# Side-chain substitutions in an antibody Fv modelled against a flavin reductase

## The starting design

The starting design is an antibody Fv modelled against a largely helical site on a Micromonospora flavin reductase, possibly a single domain of it. Computed structures and predicted outcomes, not measurements, underlie every comparison here.

Target: MWTCDACGRDWPCPATRATPTDAARRATLIPEFSRITRRAIRDLRGRPGGPDPIAIVRRFLWFLPLTDEEARAVALRLR

Starting design: VH: EVQLQESGPSLVKPSQTLSLTCSVTGDSITSNYWSWIRKFPGNKLEYMGYIDSDGSTLYHPSLKSRISITRDTSKNQYYLQLNSVTTEDTATYYCASNSGRVWGAGTTVTVSS VL: DIVLTQSPATLSVTPGDSVSLSCRASQSDVVIVHWYQQKSHESPRLLIKYDTVRASGIPSRFSGSGSGTDFTLSINSVETEDFGMYFCQQILQFPSTFGGGTKLEIK

Computed backbone of the complex, before any changes:
């Protein structure tokens, strides 16, 4: 389920994604959220009207400032 | 466009602190993250750590007890301190933007009596 | 730490040959690689970022790919200015780690 039970919005919640992260926090998040992104791409990509892989990467790896080209490359690697 | 240049001593005695400066031109050090990377004799590269745009740092676990990366935003410089050096710290030290997008020229530091 | 194993250690070629350089990650966890060239007496130069994306100013004869734990840098029609050391770096797992390098030398 890719929806936050507490706020009813897309998970991770907008409030979570707006919270600043420091370098140590980002390093902790990368392994877990890379695996989550791979799952989300499999679950969400390819459905009619579903999000493109760049949007999925930006949603689940929000703490990484990626260009569109970089996000596309990450999405391809995480398939 | 972005240029990085290392400066500091080329010879440091064992047990002393190695201190290096990276001078950055063509970008503000507060708009990116900045790394120190070293290359040992024999071509082995080690990522030592970085300082992020918010000033937070992350260090290689094997160096965590003796490394410090800091910055001076008014000079557009960031710094490496490595305490208690041994001959095993002999290497070419590079500063780099991001994890290696642009590298400085490198400075060779020898740790010897 | 993720160990990156590059092979071969040395690759001797004639200008015009097409070659592939291998980088293998020690774990199947999510890793993505950058590729660098380092010529004698120069600092490393970023060639390929995020497995496949050429860095700015890099000629199209360089390309990258990856599958599972295996990553490849390909050079189509090697030119004389291409000889030197090539390193891979994984960037998603901390600490970031480098492979041991492949020396590309002109036969």
């Amino acid at each position: 389920m890719w929806t936050c039970d507490a706020c009813g919005r897309d998970w991770p919640c907008p409030a979570t994604r707006a919270t600043p992260t420091d370098a140590a926090r980002r390093a902790t998040l990368i392994p877990e959220f890379s695996r989550i992104t791979r799952r989300a791409i499999r679950d969400l990509r390819g459905r009619p009207g579903g999000p493109d892989p760049i949007a999925i990467v930006r949603r689940f790896l929000w703490f990484l400032p990626l260009t569109d080209e970089e996000a596309r490359a990450v999405a391809l690697r995480l398939r | 466009e972005v240029q990085l240049q290392e400066s500091g001593p080329s010879l440091v005695k064992p047990s002393q602190t190695l201190s290096l400066t990276c001078s950055v031109t063509g970008d503000s050090i507060t708009s990116n993250y900045w790394s120190w990377i070293r290359k040992f004799p024999g071509n082995k590269l080690e990522y030592m750590g970085y300082i992020d745009s918010d000033g937070s740092t992350l260090y290689h676990p094997s160096l965590k007890s003796r490394i410090s990366i800091t910055r001076d935003t008014s000079k557009n410089q960031y710094y490496l301190q490595l305490n208690s050096v041994t001959t095993e710290d002999t290497a070419t030290y590079y500063c780099a933007s991001n994890s290696g997008r642009v590298w400085g020229a490198g400075t060779t530091v020898t740790v010897s009596s | 730490d993720i160990v990156l194993t590059q092979s071969p250690a040395t690759l001797s070629v004639t200008p015009g040959d097409s070659v592939s350089l291998s980088c293998r990650a020690s774990q199947s966890d999510v890793v993505i690689v950058h590729w660098y060239q380092q010529k004698s007496h120069e600092s490393p130069r970023l060639l390929i970022k995020y497995d496949t994306v050429r860095a700015s100013g890099i000629p199209s004869r360089f390309s990258g790919s990856g599958s599972g734990t295996d990553f490849t840098l390909s050079i189509n029609s090697v030119e004389t200015e291409d000889f030197g050391m090539y390193f891979c770096q994984q960037i998603l797992q901390f600490p970031s780690t480098f492979g041991g390098g492949t020396k590309l030398e002109i036969k």

Numbering is sequential along each chain, and residues without a VH or VL label belong to the target. VH meets Ala23, Ala24 and Arg26 through CDR-H2. VL covers Ile30, Ser34, Arg35 and several residues from Leu66 to Arg77, with salt bridges from VL Lys49 to Glu70 and VL Asp51 to Arg77.

## VL Leu92→Glu

VL Leu92→Glu is predicted to make the binder far less potent than the starting design. In CDR-L3, the leucine rests against Ile30, and the variant has no reliable pose. A carboxylate probably suits this nonpolar neighbor poorly.

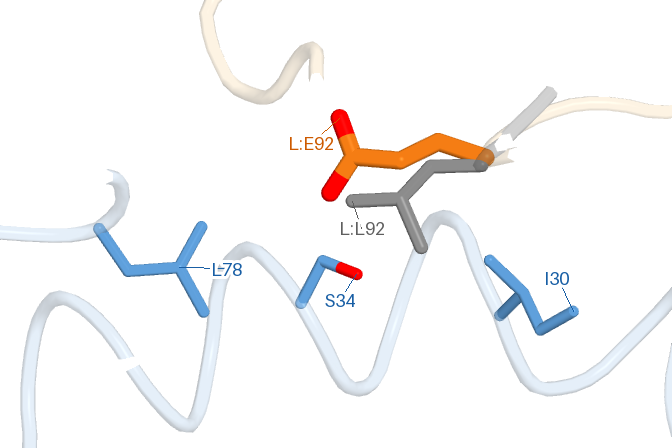
VL Leu92→Glu on the earlier pose near Ile30, Ser34 and Leu78, with the old side chain gray, the new orange and target residues blue. The close-ups each come from a single predicted structure, whose polar contacts are dashed; the text counts only contacts that most of the models share.

## VH Ser56→Trp + VL Lys49→His + VL Gln93→Leu

The predicted verdict on these three substitutions is much worse. VH Ser56 hydrogen-bonds to the Ala23 backbone, framework VL Lys49 pairs with Glu70, and VL Gln93 has no stable contact. The variant cannot be placed with confidence, and no single substitution can be blamed.

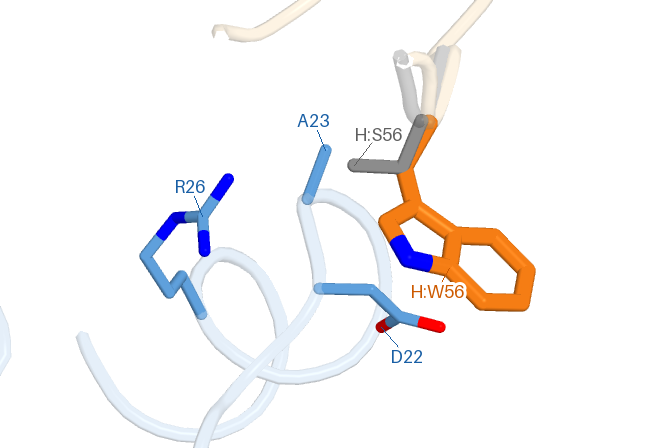
VH Ser56→Trp on the earlier pose, beside Asp22, Ala23 and Arg26.

## VL Asp29→Arg

In silico, VL Asp29→Arg should sharply lower affinity. This CDR-L1 aspartate only grazes Arg35, yet its replacement leaves the pose uncertain. Repulsion between the two arginines is a plausible cause.

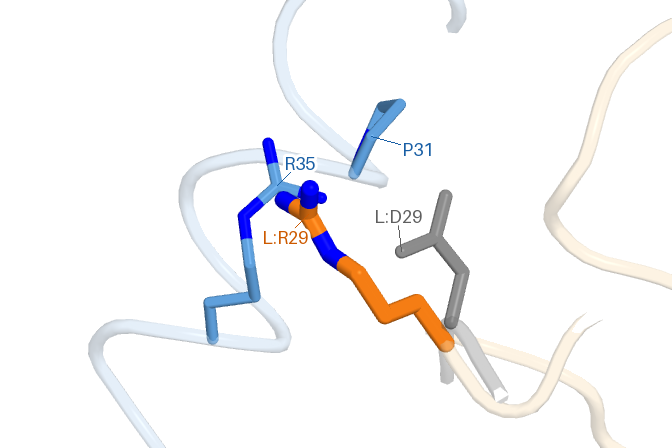
VL Asp29→Arg on the earlier pose, near Pro31 and Arg35.

## VL Phe94→Trp

Once VL Phe94→Trp is made, the modelled interaction strengthens. The CDR-L3 phenylalanine scarcely reaches Ala27, whereas tryptophan packs against it, the larger ring apparently filling space beside that small side chain. This variant becomes the running best.

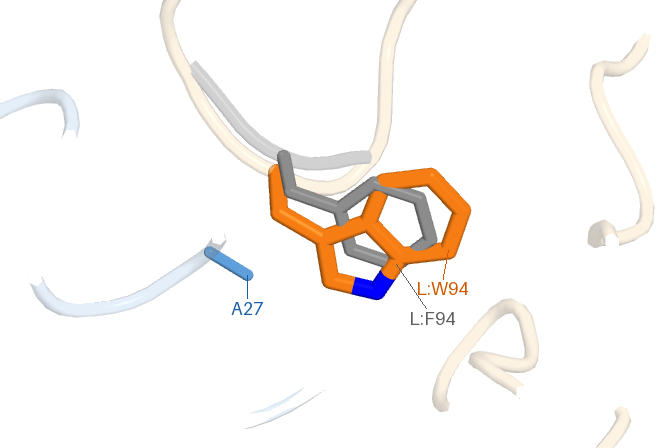
VL Phe94→Trp beside Ala27.

## VL Asp29→Gly + VL Tyr50→His

This pair is expected to leave the binder far less potent than the running best. VL Asp29 now forms a salt bridge with Arg35, and VL Tyr50 in CDR-L2 covers Leu66, Glu70 and Val74. No dependable pose emerges, which could reflect the missing charge, the smaller and more polar ring, or both.

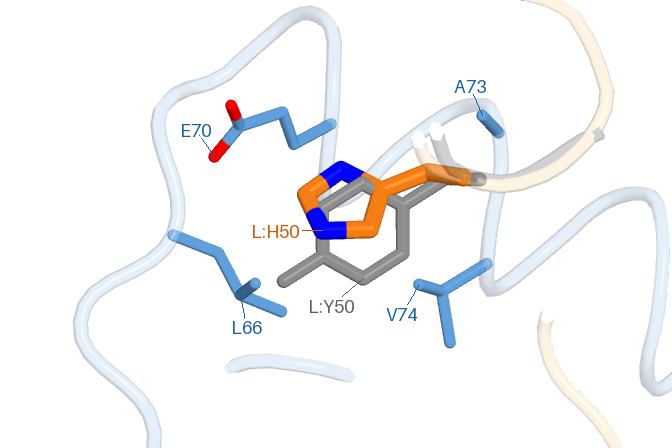
VL Tyr50→His on the earlier pose, among Leu66, Glu70, Ala73 and Val74.

## VH Tyr50→Val

In a word, the prediction for VH Tyr50→Val is better. The CDR-H2 tyrosine lies against Ala23, which valine hardly reaches, so the contacts do not explain the gain. The substitution is carried forward.

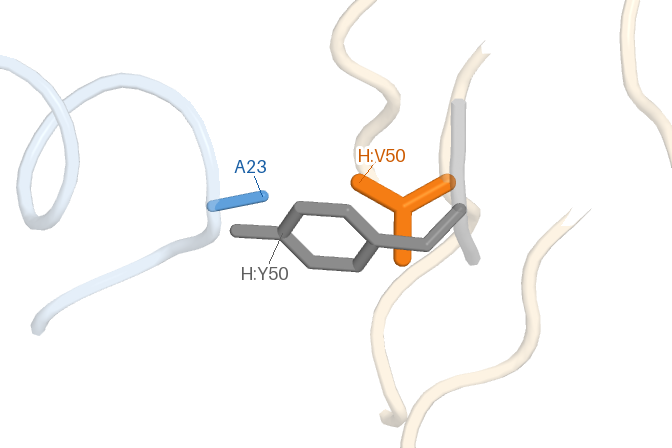
VH Tyr50→Val beside Ala23.

## VL Val30→Pro

By computation, VL Val30→Pro should lower affinity. The CDR-L1 valine sits against Pro31, Ser34 and Arg35, while proline trades Pro31 for Arg38 and Leu78. The VL Ser28 backbone switches its hydrogen bond from Arg77 to Arg38, VL Val31 loses its backbone bond to Arg77, and VL Asp29 loses a salt bridge to Arg38. Proline's constrained backbone may displace the loop.

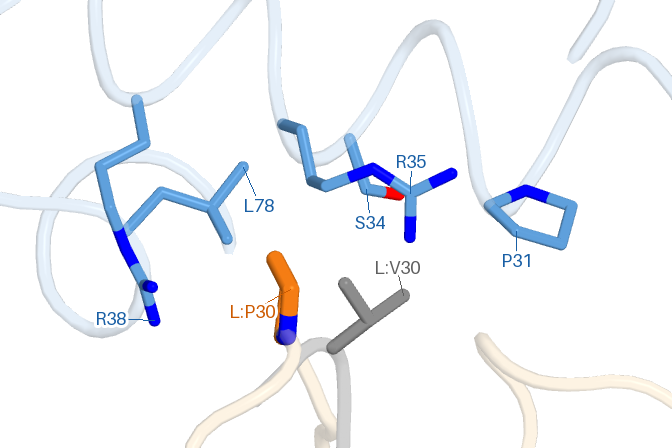
VL Val30→Pro among Pro31, Ser34, Arg35, Arg38 and Leu78.

## VL Val30→Trp

With VL Val30→Trp in place, the modelled interaction is severely undermined. Tryptophan leaves Pro31 and Arg35, hydrogen-bonds to Ser34 and reaches Thr37, Arg38, Leu61 and Leu78. However, the VL Ser28 backbone bond to Arg77 and the VL Asp29 bridge to Arg35 disappear. The extra bulk seems to cost the loop its polar anchors.

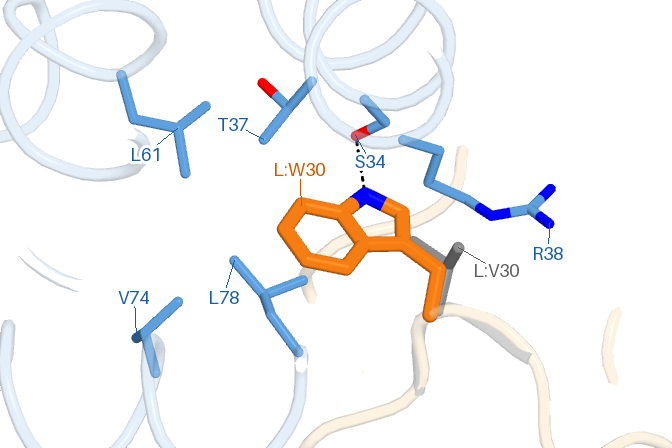
VL Val30→Trp, with the old binder laid onto the new pose, near Ser34, Thr37, Arg38, Leu61 and Leu78.

## VH Tyr33→Asp + VH Val50→Tyr

Together, these substitutions are predicted to make the binder more potent, and both are kept. The restored VH Tyr50 again packs against Ala23. In CDR-H1, VH Tyr33 brushes Arg26, while the aspartate has no persistent contact.

Only VH Asp33 distinguishes this variant from the earlier running best with VH Tyr50, which points to it as the useful change. Longer-range attraction to Arg26 is one possible reason.

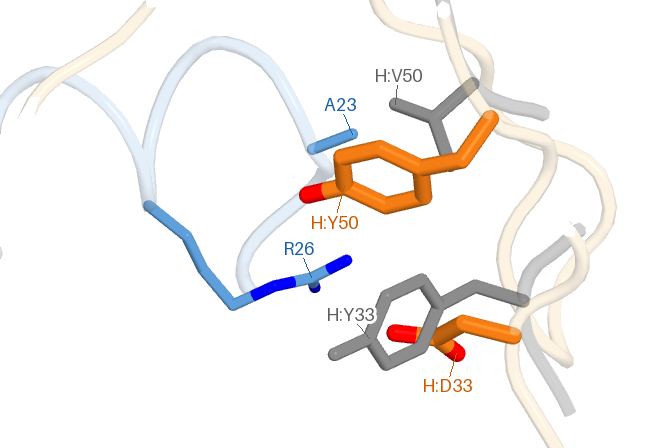
VH Tyr33→Asp + VH Val50→Tyr near Ala23 and Arg26.

## VH Leu58→Ala

The computed result for VH Leu58→Ala is, in short, worse. The CDR-H2 leucine spans Ala23 and Ala24, but alanine retains only Ala23. New contacts, including a hydrogen bond from VH Tyr50 to the Ala23 backbone, apparently fail to offset the smaller nonpolar surface.

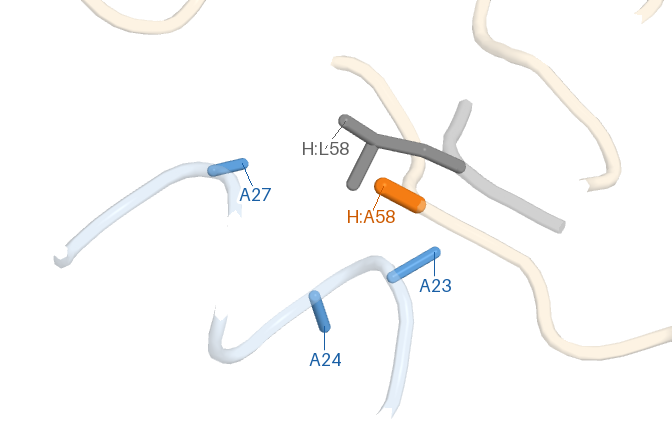
VH Leu58→Ala near Ala23, Ala24 and Ala27.

## VL Val53→Arg

In silico, VL Val53→Arg should greatly reduce affinity. The CDR-L2 valine packs against Glu69, and although arginine might seem a natural partner, the variant has no trustworthy pose. The long side chain may not fit, but the contacts leave this unresolved.

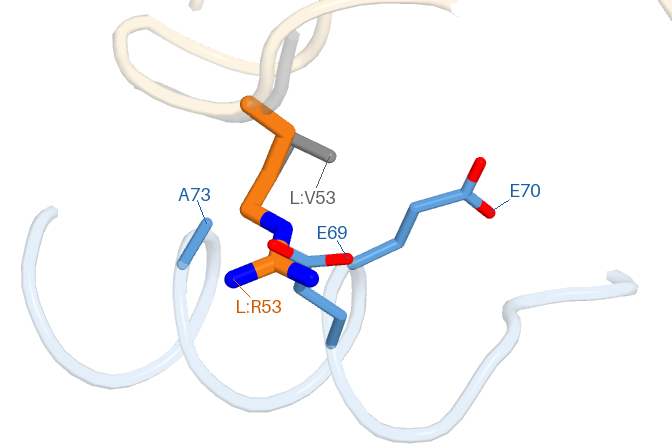
VL Val53→Arg on the earlier pose, near Glu69, Glu70 and Ala73.

## VH Leu58→Ala + VL Val30→Ile

Once both substitutions are made, the predicted interaction weakens. VH Ala58 touches both Ala23 and Ala24 this time, and CDR-H2 gains backbone hydrogen bonds to them. VL Ile30 keeps Ser34 and Arg35 but exchanges Pro31 for Arg38. Since VH Leu58→Ala is unfavorable alone, the isoleucine evidently does not rescue it, and its own effect is unclear.

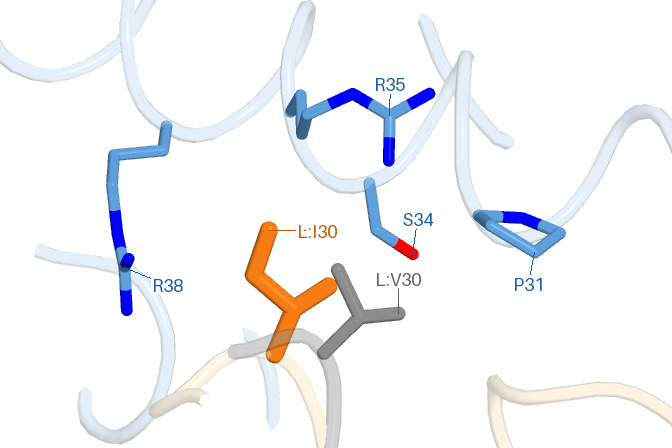
VL Val30→Ile among Pro31, Ser34, Arg35 and Arg38.

## VH Ser56→Arg

VH Ser56→Arg is expected to render the binder much less potent. Serine touches Asp22 and hydrogen-bonds to the Ala23 backbone. Arginine gives up that bond for a salt bridge to Asp22, while VH Asp33 pairs with Arg26 and VH Tyr50 and VH Asp52 bond to the Ala23 backbone. These gains leave the decline unexplained, though a size limit would also fit the earlier variant containing VH Trp56.

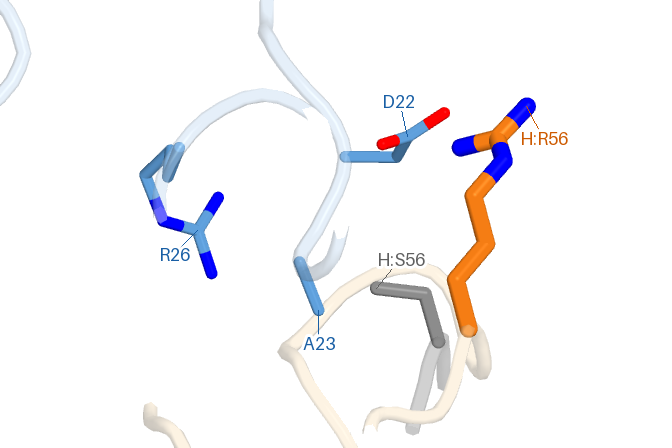
VH Ser56→Arg beside Asp22, Ala23 and Arg26.

## VL Tyr50→Asn

Put briefly, VL Tyr50→Asn is predicted to be far worse. The ring covering Leu66, Glu70 and Val74 is removed, and the pose becomes uncertain. As with histidine, a smaller polar side chain probably covers this partly hydrophobic patch poorly.

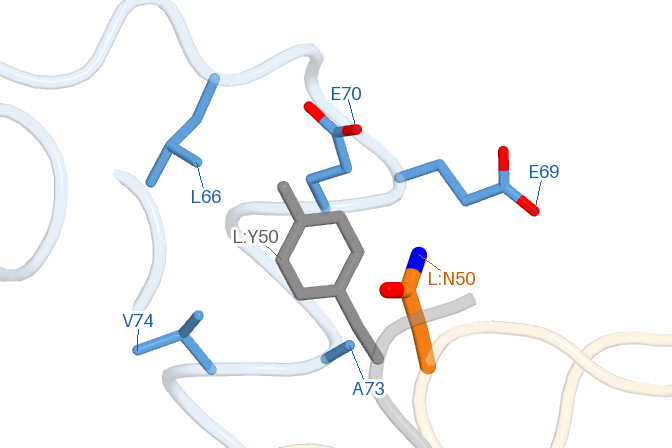
VL Tyr50→Asn near Leu66, Glu69, Glu70, Ala73 and Val74.

## VL Ile32→Glu + VL Asp51→Glu

In the model, this pair should lower affinity substantially. VL Ile32 in CDR-L1 lies against Val74 and Arg77, and VL Asp51 in CDR-L2 forms a salt bridge with Arg77. The variant yields no credible pose. Placing a charge beside Val74 or lengthening the bridging side chain could each be responsible.

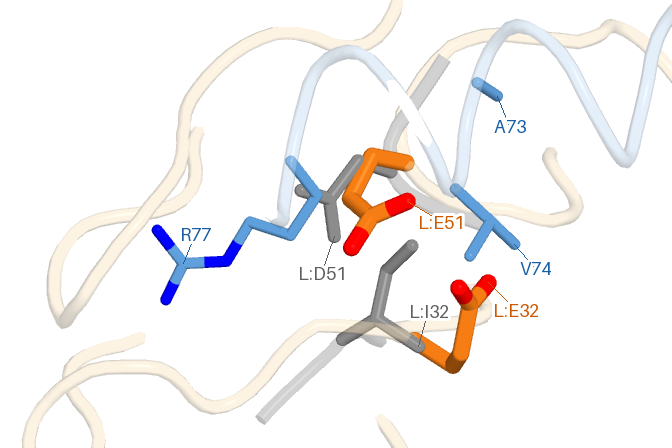
VL Ile32→Glu + VL Asp51→Glu on the earlier pose, near Ala73, Val74 and Arg77.

## VH Asn32→Gly + VL Tyr50→Phe + VL Leu92→Phe

With these three substitutions, the computed interaction is strengthened, and all are carried forward. VH position 32 makes no lasting contact before or after. VL Phe50 retains Leu66, Glu70 and Val74, suggesting that the hydroxyl is dispensable. VL Phe92 keeps Ile30 and adds Leu64 and Val74. That wider hydrophobic contact is a plausible source of the gain, but no variant isolates it.

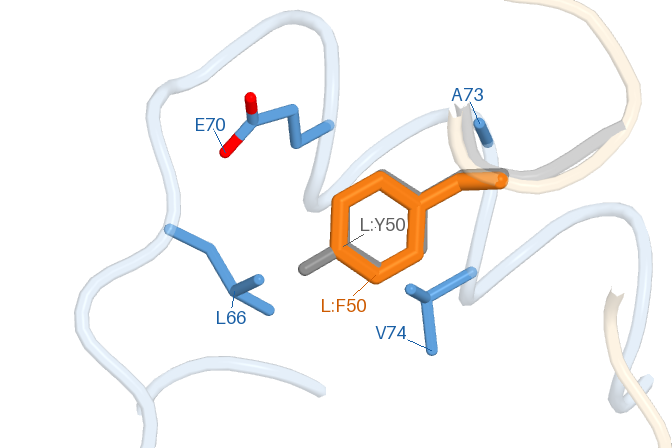
VL Tyr50→Phe among Leu66, Glu70, Ala73 and Val74.

## VL Ile32→Gly

VL Ile32→Gly is predicted to leave the binder far less potent than the running best. Glycine loses Val74 and only skims Arg77. Despite a few new contacts elsewhere, VL Val30 leaves Pro31 and Ser34, and VH Ser56 loses its bond to Ala23. The isoleucine's nonpolar bulk appears to help seat the whole Fv.

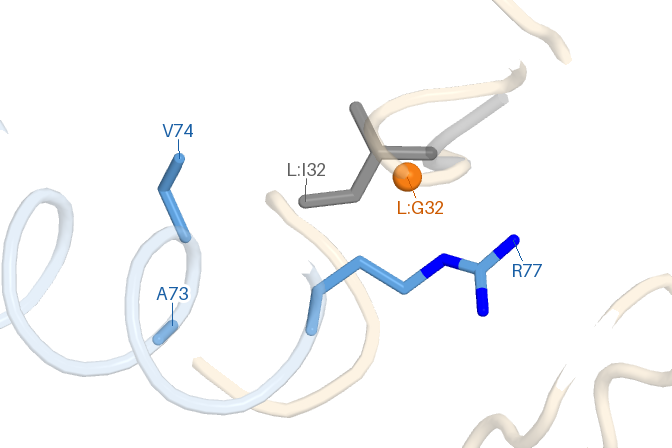
VL Ile32→Gly near Ala73, Val74 and Arg77.

## The overall best design

The best design differs from the start by VH Asn32→Gly + VH Tyr33→Asp + VL Tyr50→Phe + VL Leu92→Phe + VL Phe94→Trp. It is predicted to bind far better, with a confidently modelled interface.

Final design: VH: EVQLQESGPSLVKPSQTLSLTCSVTGDSITSGDWSWIRKFPGNKLEYMGYIDSDGSTLYHPSLKSRISITRDTSKNQYYLQLNSVTTEDTATYYCASNSGRVWGAGTTVTVSS VL: DIVLTQSPATLSVTPGDSVSLSCRASQSDVVIVHWYQQKSHESPRLLIKFDTVRASGIPSRFSGSGSGTDFTLSINSVETEDFGMYFCQQIFQWPSTFGGGTKLEIK

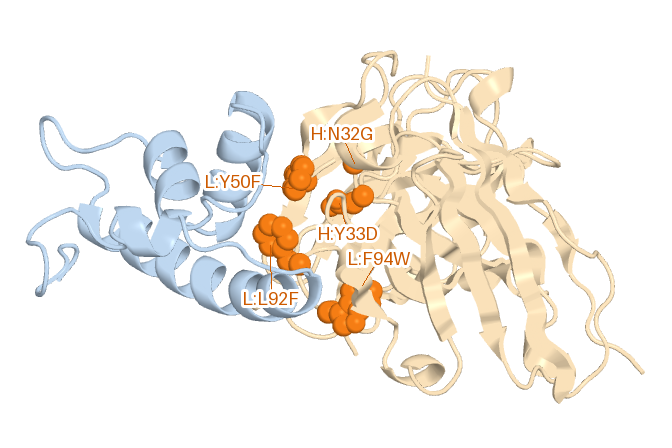
The whole final complex, with the target pale blue, the binder pale orange and side chains that differ from the start as orange spheres.

## What the predictions favor against this target

The predictions favor a nonpolar core contributed by VL: an aromatic ring at position 50 over Leu66 and Val74, isoleucine at 32 against Val74 and Arg77, a hydrophobic side chain at 92 on Ile30, and tryptophan at 94 over Ala27. Compact valines suit VL positions 30 and 53.

Polar anchors surround this core. VL Asp29 pairs with Arg35 and Arg38, VL Lys49 with Glu70, and VH Asp52 with Arg26, while VL backbone groups hold Arg77. In VH, the models prefer a small hydrogen-bonding serine at 56, leucine at 58 over Ala23 and Ala24, and aspartate at 33. Position 50 there tolerates tyrosine or valine.

The changes to avoid, by these predictions, are charged or small polar side chains in the nonpolar core, truncation of VL Ile32 or VH Leu58, and proline or tryptophan at VL position 30. Arginine is disfavored at VL 29, VL 53 and VH 56, even where an acidic target residue lies within reach.